# A nanobody against a winged helix-turn-helix protein

The starting design was a 123-residue nanobody (VHH) modelled against a winged helix-turn-helix domain-containing protein from Alphaproteobacteria, with its CDR3 loop and one framework face lying along the target's helices. Every structure here was computed, and each effect on binding came from a calculation, not an experiment. Numbering runs sequentially along each chain and follows no antibody scheme.

Target sequence, possibly a single domain of the protein: MTRRFVIEPEGLPDLPGMMLATLDALREIGGSASIHELDEKVIEMEGVTEAEQAHEIPGSAGRIKVAYYLSWARTYLKRGGALENSARGI

Starting nanobody: QVQLVESGGGLVQAGGSLRLSCAASGAISRFLAMTWFRQAPGKEREFVAAVRWSNGSTTYLPSVKGRFTISRDNAKNTVYLQMSSLKPEDTAVYYCGGLPPPRPDNRDGNIYWGQGTQVTVSS

In silico complex, binder last:
């Protein structure tokens, strides 16, 4: 299985790919998880490199790019009705 | 303001095919991606497929990959979901949506939704 997204220094990552990876990670954990557990699982399952994890959002004091866009992937899934915010994180 | 109208749903036998259409009015090119979600009775909506507006690349729910094809027609401002090898488990209301691009100063990523079109697959 090829990677569903990559995090580059510039540009927007593949957000639909990130959404699907998030759903798969949640399934692997067993259906509920904290935000931290879910993000770690996505990073592990997709093979996100240390270099990718180090990229930051320009003009945003220390905001990590991969975490920022994983947050948006969760937002799209919640707005689409595919995730519930019934516990902390999910 | 963008309006989305789904069509093409209906009743079909297992193994059959349907093509769903999502016609948009307004600036569909403003979206990051167009997407299909579905909701079966008593279940939460689930992501089905997306097509990225900028480059046309696609993402599919694994259970539909190989059976469903999402596509776009820029000239008609329309997104399609071609469904084949349909199973009773595909029975749901199918919703077309537009994913707005992320904005650093606005976290409310409101998805623009159509009204939905019913797909029923009988065994």
């Amino acid at each position: 299985m090829t990677r569903r997204f990559v995090i580059e220094p510039e540009g927007l990552p593949d957000l639909p790919g990130m959404m699907l990876a998030t759903l798969d990670a949640l399934r692997e954990i067993g259906g509920s998880a904290s935000i931290h557990e879910l993000d770690e699982k996505v990073i592990e399952m997709e093979g996100v490199t240390e270099a990718e994890q180090a990229h930051e959002i320009p003009g945003s004091a220390g905001r990590i790019k991969v975490a920022y866009y994983l947050s948006w992937a969760r937002t799209y899934l919640k707005r689409g009705g595919a995730l519930e915010n019934s516990a902390r994180g999910i | 303001q963008v309006q989305l109208v789904e069509s093409g749903g209906g009743l079909v036998q297992a193994g059959g095919s349907l093509r769903l259409s999502c016609a948009a009015s307004g600036a569909i090119s403003r979206f990051l991606a167009m997407t299909w979600f579905r909701q079966a009775p008593g279940k939460e909506r689930e992501f089905v497929a997306a097509v990225r507006w900028s480059n046309g690349s696609t993402t599919y729910l694994p259970s539909v990959k190989g059976r469903f094809t999402i596509s776009r027609d820029n000239a008609k401002n329309t997104v399609y979901l071609q469904m084949s090898s349909l199973k009773p488990e595909d029975t749901a209301v199918y919703y077309c949506g537009g994913l707005p691009p992320p904005r650093p100063d606005n976290r409310d990523g409101n998805i623009y939704w159509g009204q939905g079109t019913q797909v029923t697959v009988s065994s």

In CDR3, P102 nestled among the target's L12, L15, Y69 and W72. Binder L99, P100 and I111 gathered around target Y76, binder R107 lay against target W72, and binder D108 formed a salt bridge with target R79. CDR1 met target L15 through L32, while CDR2 reached target D14, P16 and L20. Framework residues F37, R45, F47 and W113 covered target M19, G80 and G81.

Each mutant was compared with the parent sequence, meaning the best design up to that point. All edits were in the binder.

## CDR3 against the target's aromatic residues

P102L was predicted to weaken binding. The proline had sat among target L12, L15, Y69 and W72, and with leucine the complex could no longer be modelled with confidence. Both residues are nonpolar, but proline is more compact and restrains the backbone, so the site probably depended on shape as well as hydrophobicity.

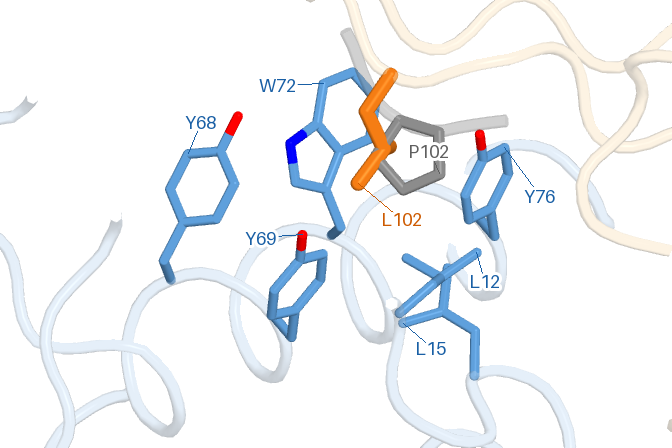
P102L beside target L12, L15, Y69 and W72, with the old side chain gray, the new one orange and target residues blue. Each close-up shows one of several predicted models, with close polar atoms joined by dashes; the text follows the consensus of the predictions, so the two can differ.

The calculation strongly disfavored L99V. Leucine had rested against target Y76, whereas the valine mutant had no reliable placement. Valine is shorter and branches next to the backbone, so it may have been unable to reach the ring in the same way.

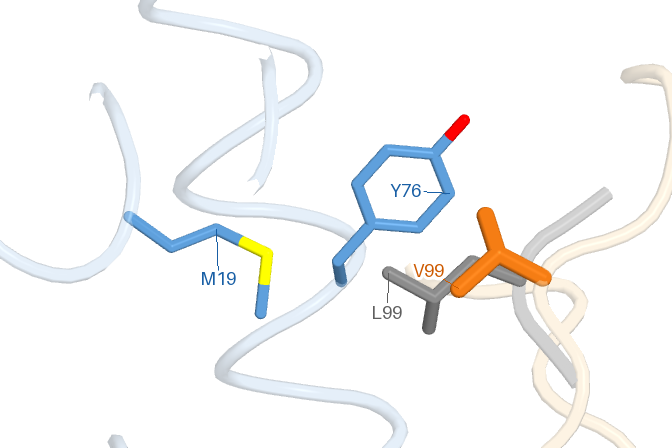
L99V laid onto the parent's pose, with target M19 and Y76.

L99F was computed to be unfavorable. An aromatic ring might seem a natural partner for target Y76, but the leucine contact gave way to an uncertain binding mode. With a smaller and a larger residue both faring worse, position 99 appeared to need a close fit.

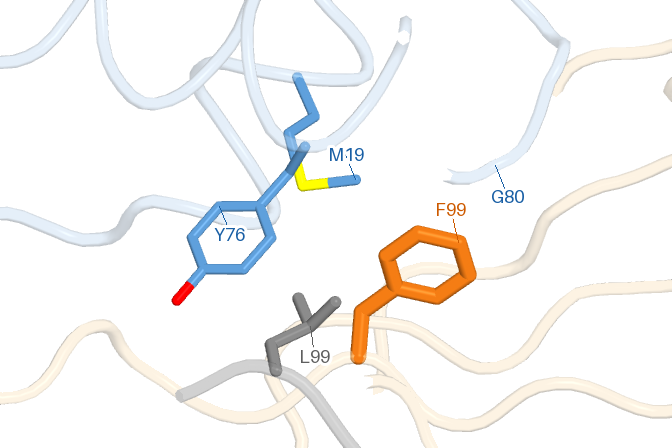
L99F near target M19, Y76 and G80.

P101E left predicted binding essentially unchanged. The proline had only grazed target Y76, and glutamate brushed target Y76 and L12. This position was probably peripheral enough to leave a charge in solvent. The parent sequence was retained.

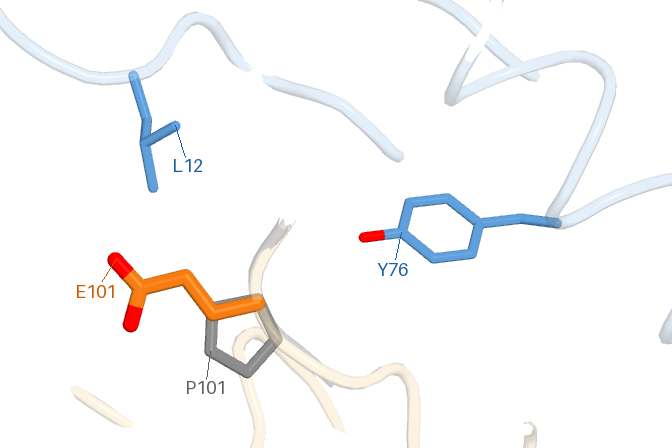
P101E with target L12 and Y76.

## The nonpolar patch and the flanks of CDR3

L32R+T59D was disfavored by the calculation. In the parent, L32 of CDR1 touched target L15, and T59 of CDR2 touched target P16 and L20. The mutant yielded no dependable pose. Placing charges against nonpolar surface costs them their hydration, a plausible explanation, although the two edits could not be judged separately.

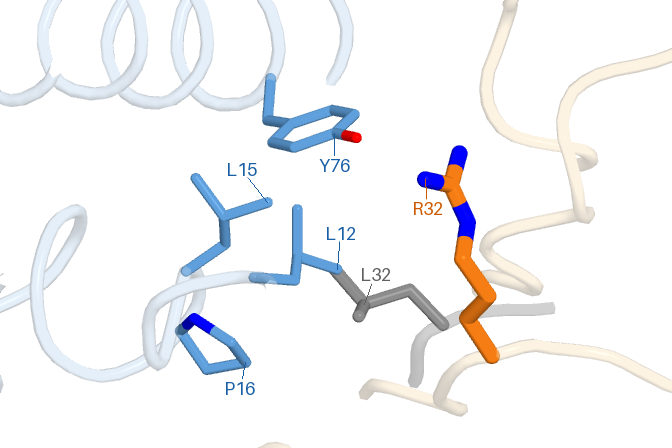
L32R, from L32R+T59D, laid onto the parent's pose near target L12, L15, P16 and Y76.

P102Y was predicted to weaken binding greatly. Proline's contacts with target L12, L15, Y69 and W72 were replaced by no arrangement that could be trusted. Tyrosine is bulkier than leucine and, like it, lacks proline's backbone restraint, which fitted the idea of a tight site shaped for proline.

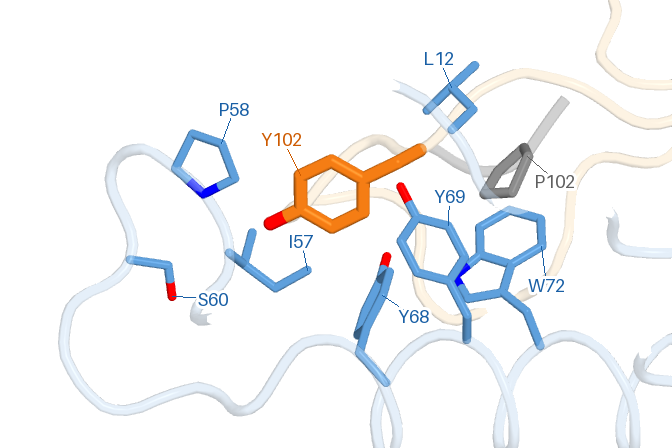
P102Y with nearby target residues, including L12, Y68, Y69 and W72.

For G109T+I111T, the calculation found no appreciable difference. G109 had skimmed target W72, Y76 and R79, while T109 made no lasting contact. I111 had leaned on target Y76 and R79, while T111 only just reached R79. Unless the edits offset each other, the isoleucine's contacts had been worth little. Neither edit was kept.

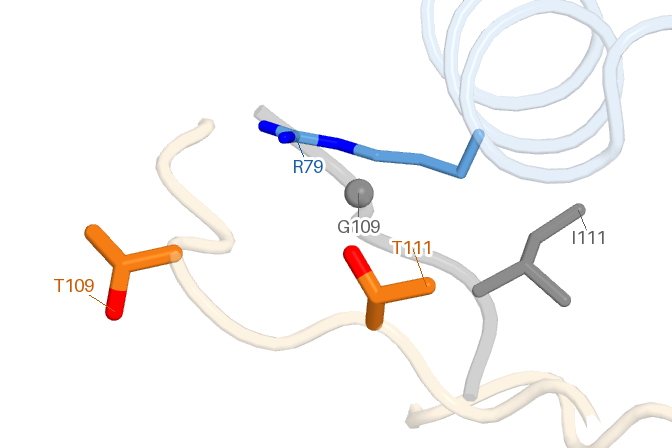
G109T+I111T near target R79, with the parent laid onto the mutant's pose.

L32S+R103H was computed to be unfavorable. L32 had covered target L15, and R103 in CDR3 had made glancing contact with target Y68 and W72. The mutant's position on the target was uncertain. A small polar serine may have left the nonpolar patch uncovered, but the histidine could also have been responsible.

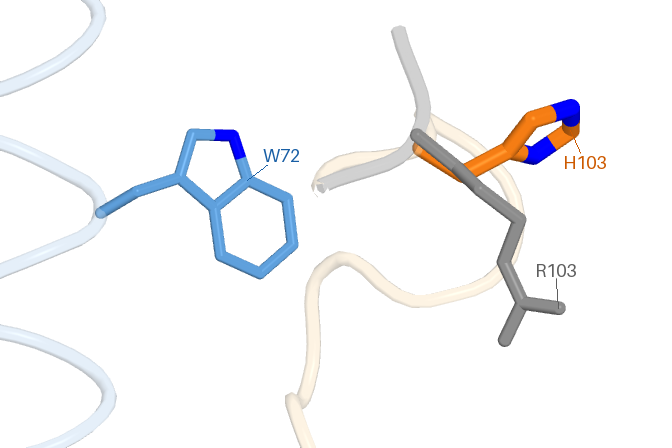
R103H, from L32S+R103H, beside target W72.

R103K was favored by the calculation. Lysine kept the positive charge and, like arginine, only brushed target Y68 and W72, so its own contacts did not explain the gain. Elsewhere, binder L32 reached target Y76, binder F37 reached target A82, and the backbone of binder P102 gained a hydrogen bond to target Y68. The slimmer side chain may have let the nanobody settle differently. This mutant became the parent sequence.

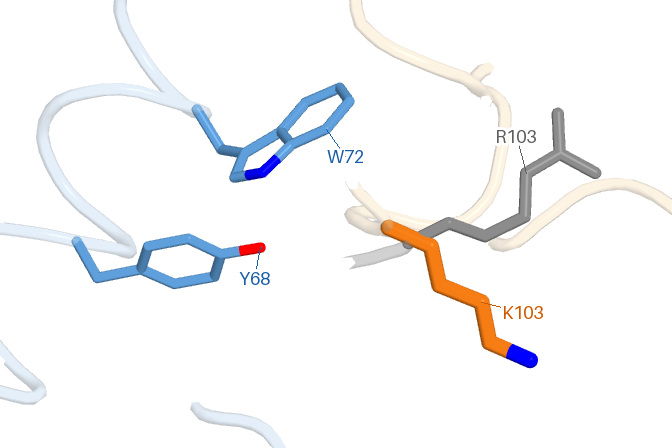
R103K alongside target Y68 and W72.

L99W was computed to be highly unfavorable. Leucine lay against both target M19 and Y76 in this parent, and tryptophan left the docking unresolved. Its large ring system probably could not fit between them. Together with valine and phenylalanine, it suggested a space matched to leucine's size and shape.

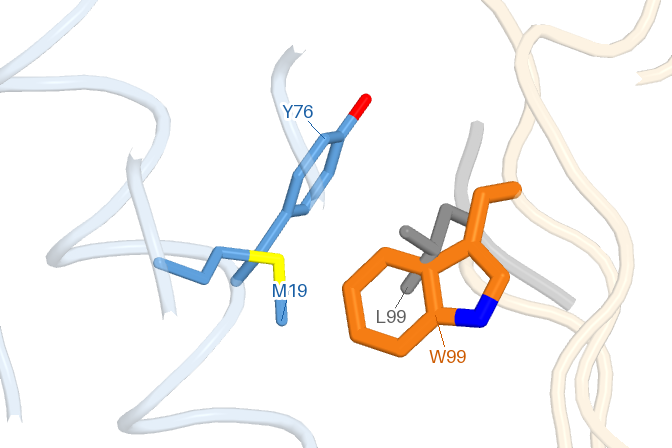
L99W with target M19 and Y76.

I111W was predicted to strengthen binding. Isoleucine had contacted target Y76 and R79, and tryptophan kept both while extending to W72 and T75. A broad, flat ring can cover aromatic residues and lie along an arginine side chain. Position 111 apparently had room for it, with target surface that neither isoleucine nor threonine had covered. The edit joined R103K in the parent sequence.

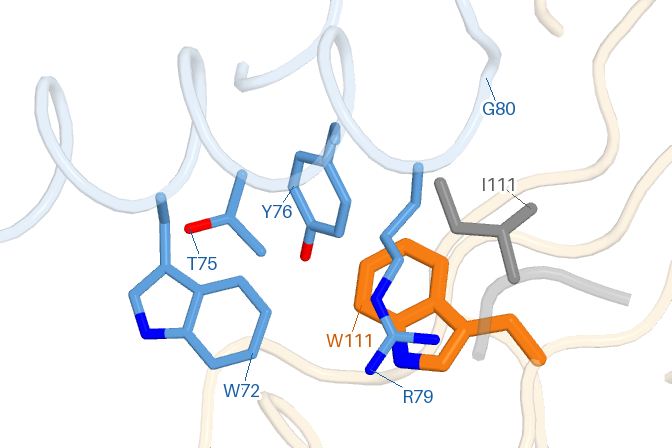
I111W with target W72, T75, Y76, R79 and G80.

## CDR1 and CDR2 beside target L12 to P16

T59W was strongly disfavored by the calculation. Threonine had rested on target P16, and the tryptophan mutant gave no credible pose. The large side chain may have been hard to accommodate with the surrounding residues as they stood.

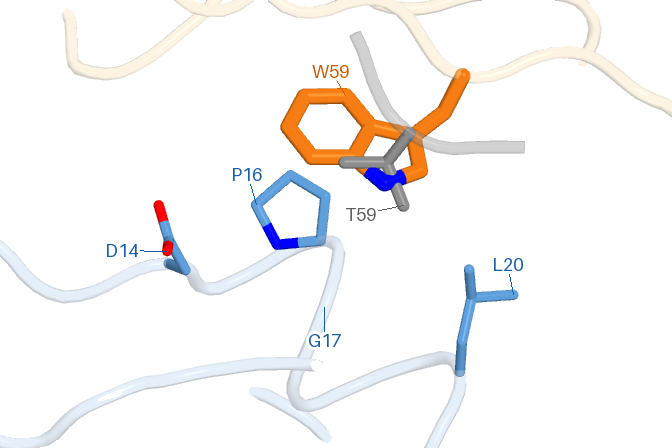
T59W near target D14, P16, G17 and L20.

Binding was predicted to weaken sharply with R52L. This CDR2 arginine had made only light contact with target L12, P13 and D14, yet leucine left the binding mode in doubt. Such slight contacts did not account for so large an effect. The positive charge near acidic target D14 may have mattered, or arginine may have supported its own loop.

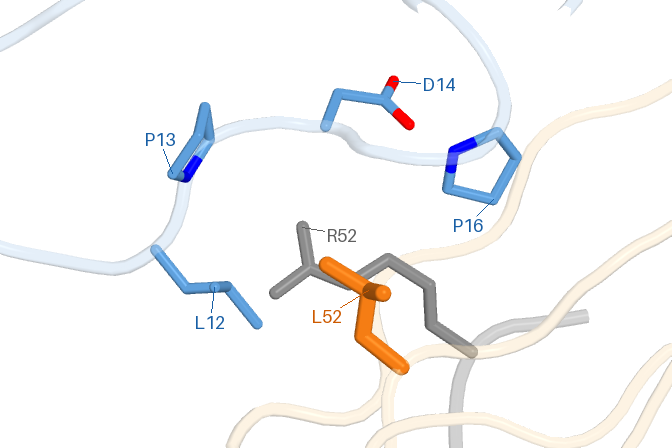
R52L beside target L12, P13, D14 and P16.

L32Y+T59W was computed to be favorable. L32 had touched target L15 and Y76, whereas Y32 spread over L12, L15 and P16 and hydrogen-bonded to the L15 backbone. W59 kept threonine's contact with target P16 and added D14, while binder P100 stopped pressing against target Y76.

Because T59W alone had fared so poorly in the same parent, the tyrosine made the difference, perhaps by holding this edge in a position that left room for tryptophan. L32Y was never tried alone, so whether W59 added anything remained unknown. Both edits entered the parent sequence.

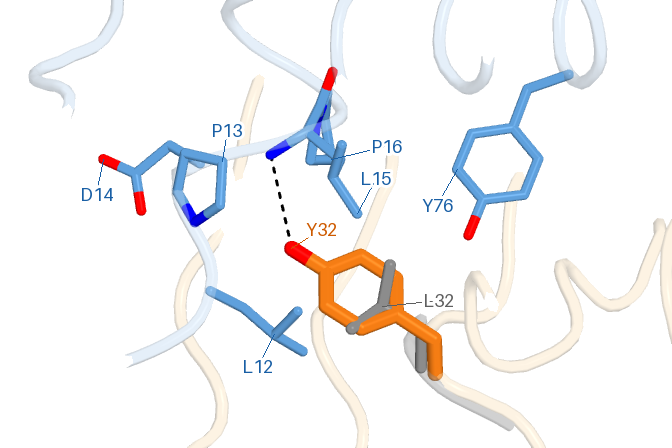
L32Y, from L32Y+T59W, with target L12, P13, D14, L15, P16 and Y76.

The calculation disfavored Y32D. Aspartate barely reached target L12, giving up tyrosine's nonpolar contacts and its hydrogen bond to the target L15 backbone. Binder R52 gained a salt bridge with target D14 and a hydrogen bond to the target P13 backbone, but these did not compensate. As the mutants carrying arginine and serine had hinted, position 32 seemed to need a sizeable, largely nonpolar side chain.

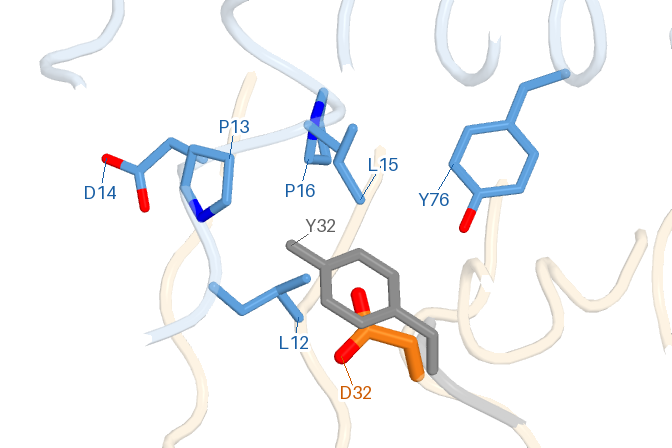
Y32D with target L12, P13, D14, L15, P16 and Y76.

W53V was predicted to strengthen binding. Neither residue at this CDR2 position made steady contact with the target, so direct contacts offered no explanation. Binder W59 did gain contact with target L20, suggesting that removing bulk let CDR2 adjust. The edit was carried into the parent sequence.

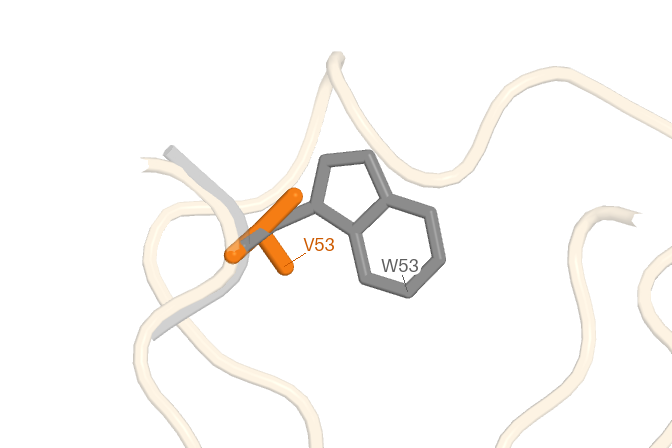
W53V, with no target residue close enough to be drawn.

## The CDR3 backbone

P102G was computed to be very unfavorable. Proline had fitted among target L12, L15, Y69 and W72, with backbone hydrogen bonds to Y68 and W72. Glycine made only a backbone hydrogen bond to target Y76, and the nanobody shifted. Binder F37 lost target G80, binder R107 lost target S71 and W72, and binder E44 came near the like-charged target E84. New polar contacts from binder R52 to target D14 and from binder W59 to the target R4 backbone did not make up for this. Proline probably both filled its site and held the loop in shape, a combination that leucine, tyrosine and glycine all lacked.

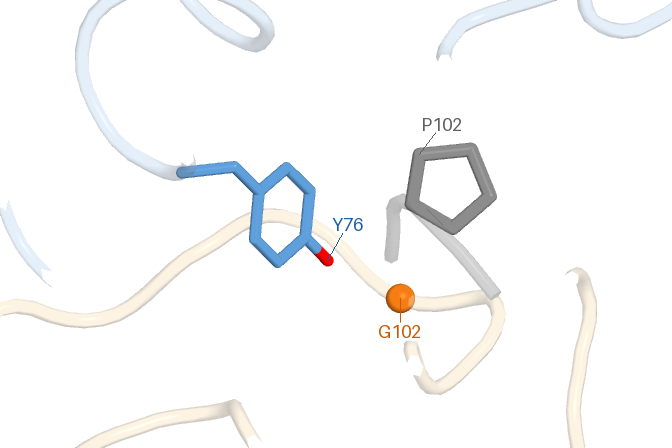
P102G near target Y76, with the parent laid onto the mutant's pose.

## The whole interface

The best design carried L32Y+W53V+T59W+R103K+I111W. It was predicted to bind far more strongly than the starting nanobody, and its interface was modelled with confidence.

Final nanobody: QVQLVESGGGLVQAGGSLRLSCAASGAISRFYAMTWFRQAPGKEREFVAAVRVSNGSTWYLPSVKGRFTISRDNAKNTVYLQMSSLKPEDTAVYYCGGLPPPKPDNRDGNWYWGQGTQVTVSS

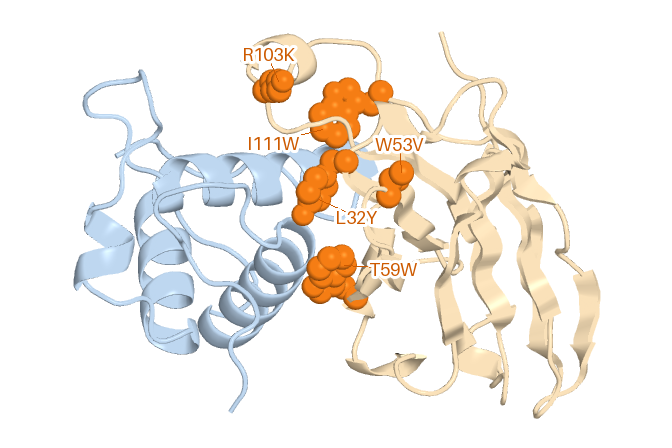
The final complex, with the target pale blue, the binder pale orange and side chains that differ from the start as orange spheres.

## What this target wants from a binder

The predictions favored a closely fitted CDR3, with proline at binder position 102 among target L12, L15, Y69 and W72, and leucine at 99 against target Y76. They favored broad aromatic side chains where there was room: tryptophan at 111 across target W72, T75, Y76 and R79, and tyrosine at 32, covering target L12, L15 and P16 while hydrogen-bonding to the backbone there. Tryptophan at 59 was accepted only alongside that tyrosine. Lysine at 103 and valine at 53 were also preferred, probably for indirect reasons.

In the final model, binder R107 hydrogen-bonded to target S71 and T75, and framework F37, R45, F47 and W113 covered target M19, L20 and R79 to A82. These positions were never edited, so their preferences remained untested.

The calculations argued against replacing binder P102, resizing L99, exchanging R52 for leucine, or putting a small polar or charged residue at 32. Positions 101 and 109 appeared tolerant, but offered no predicted gain with the residues tried.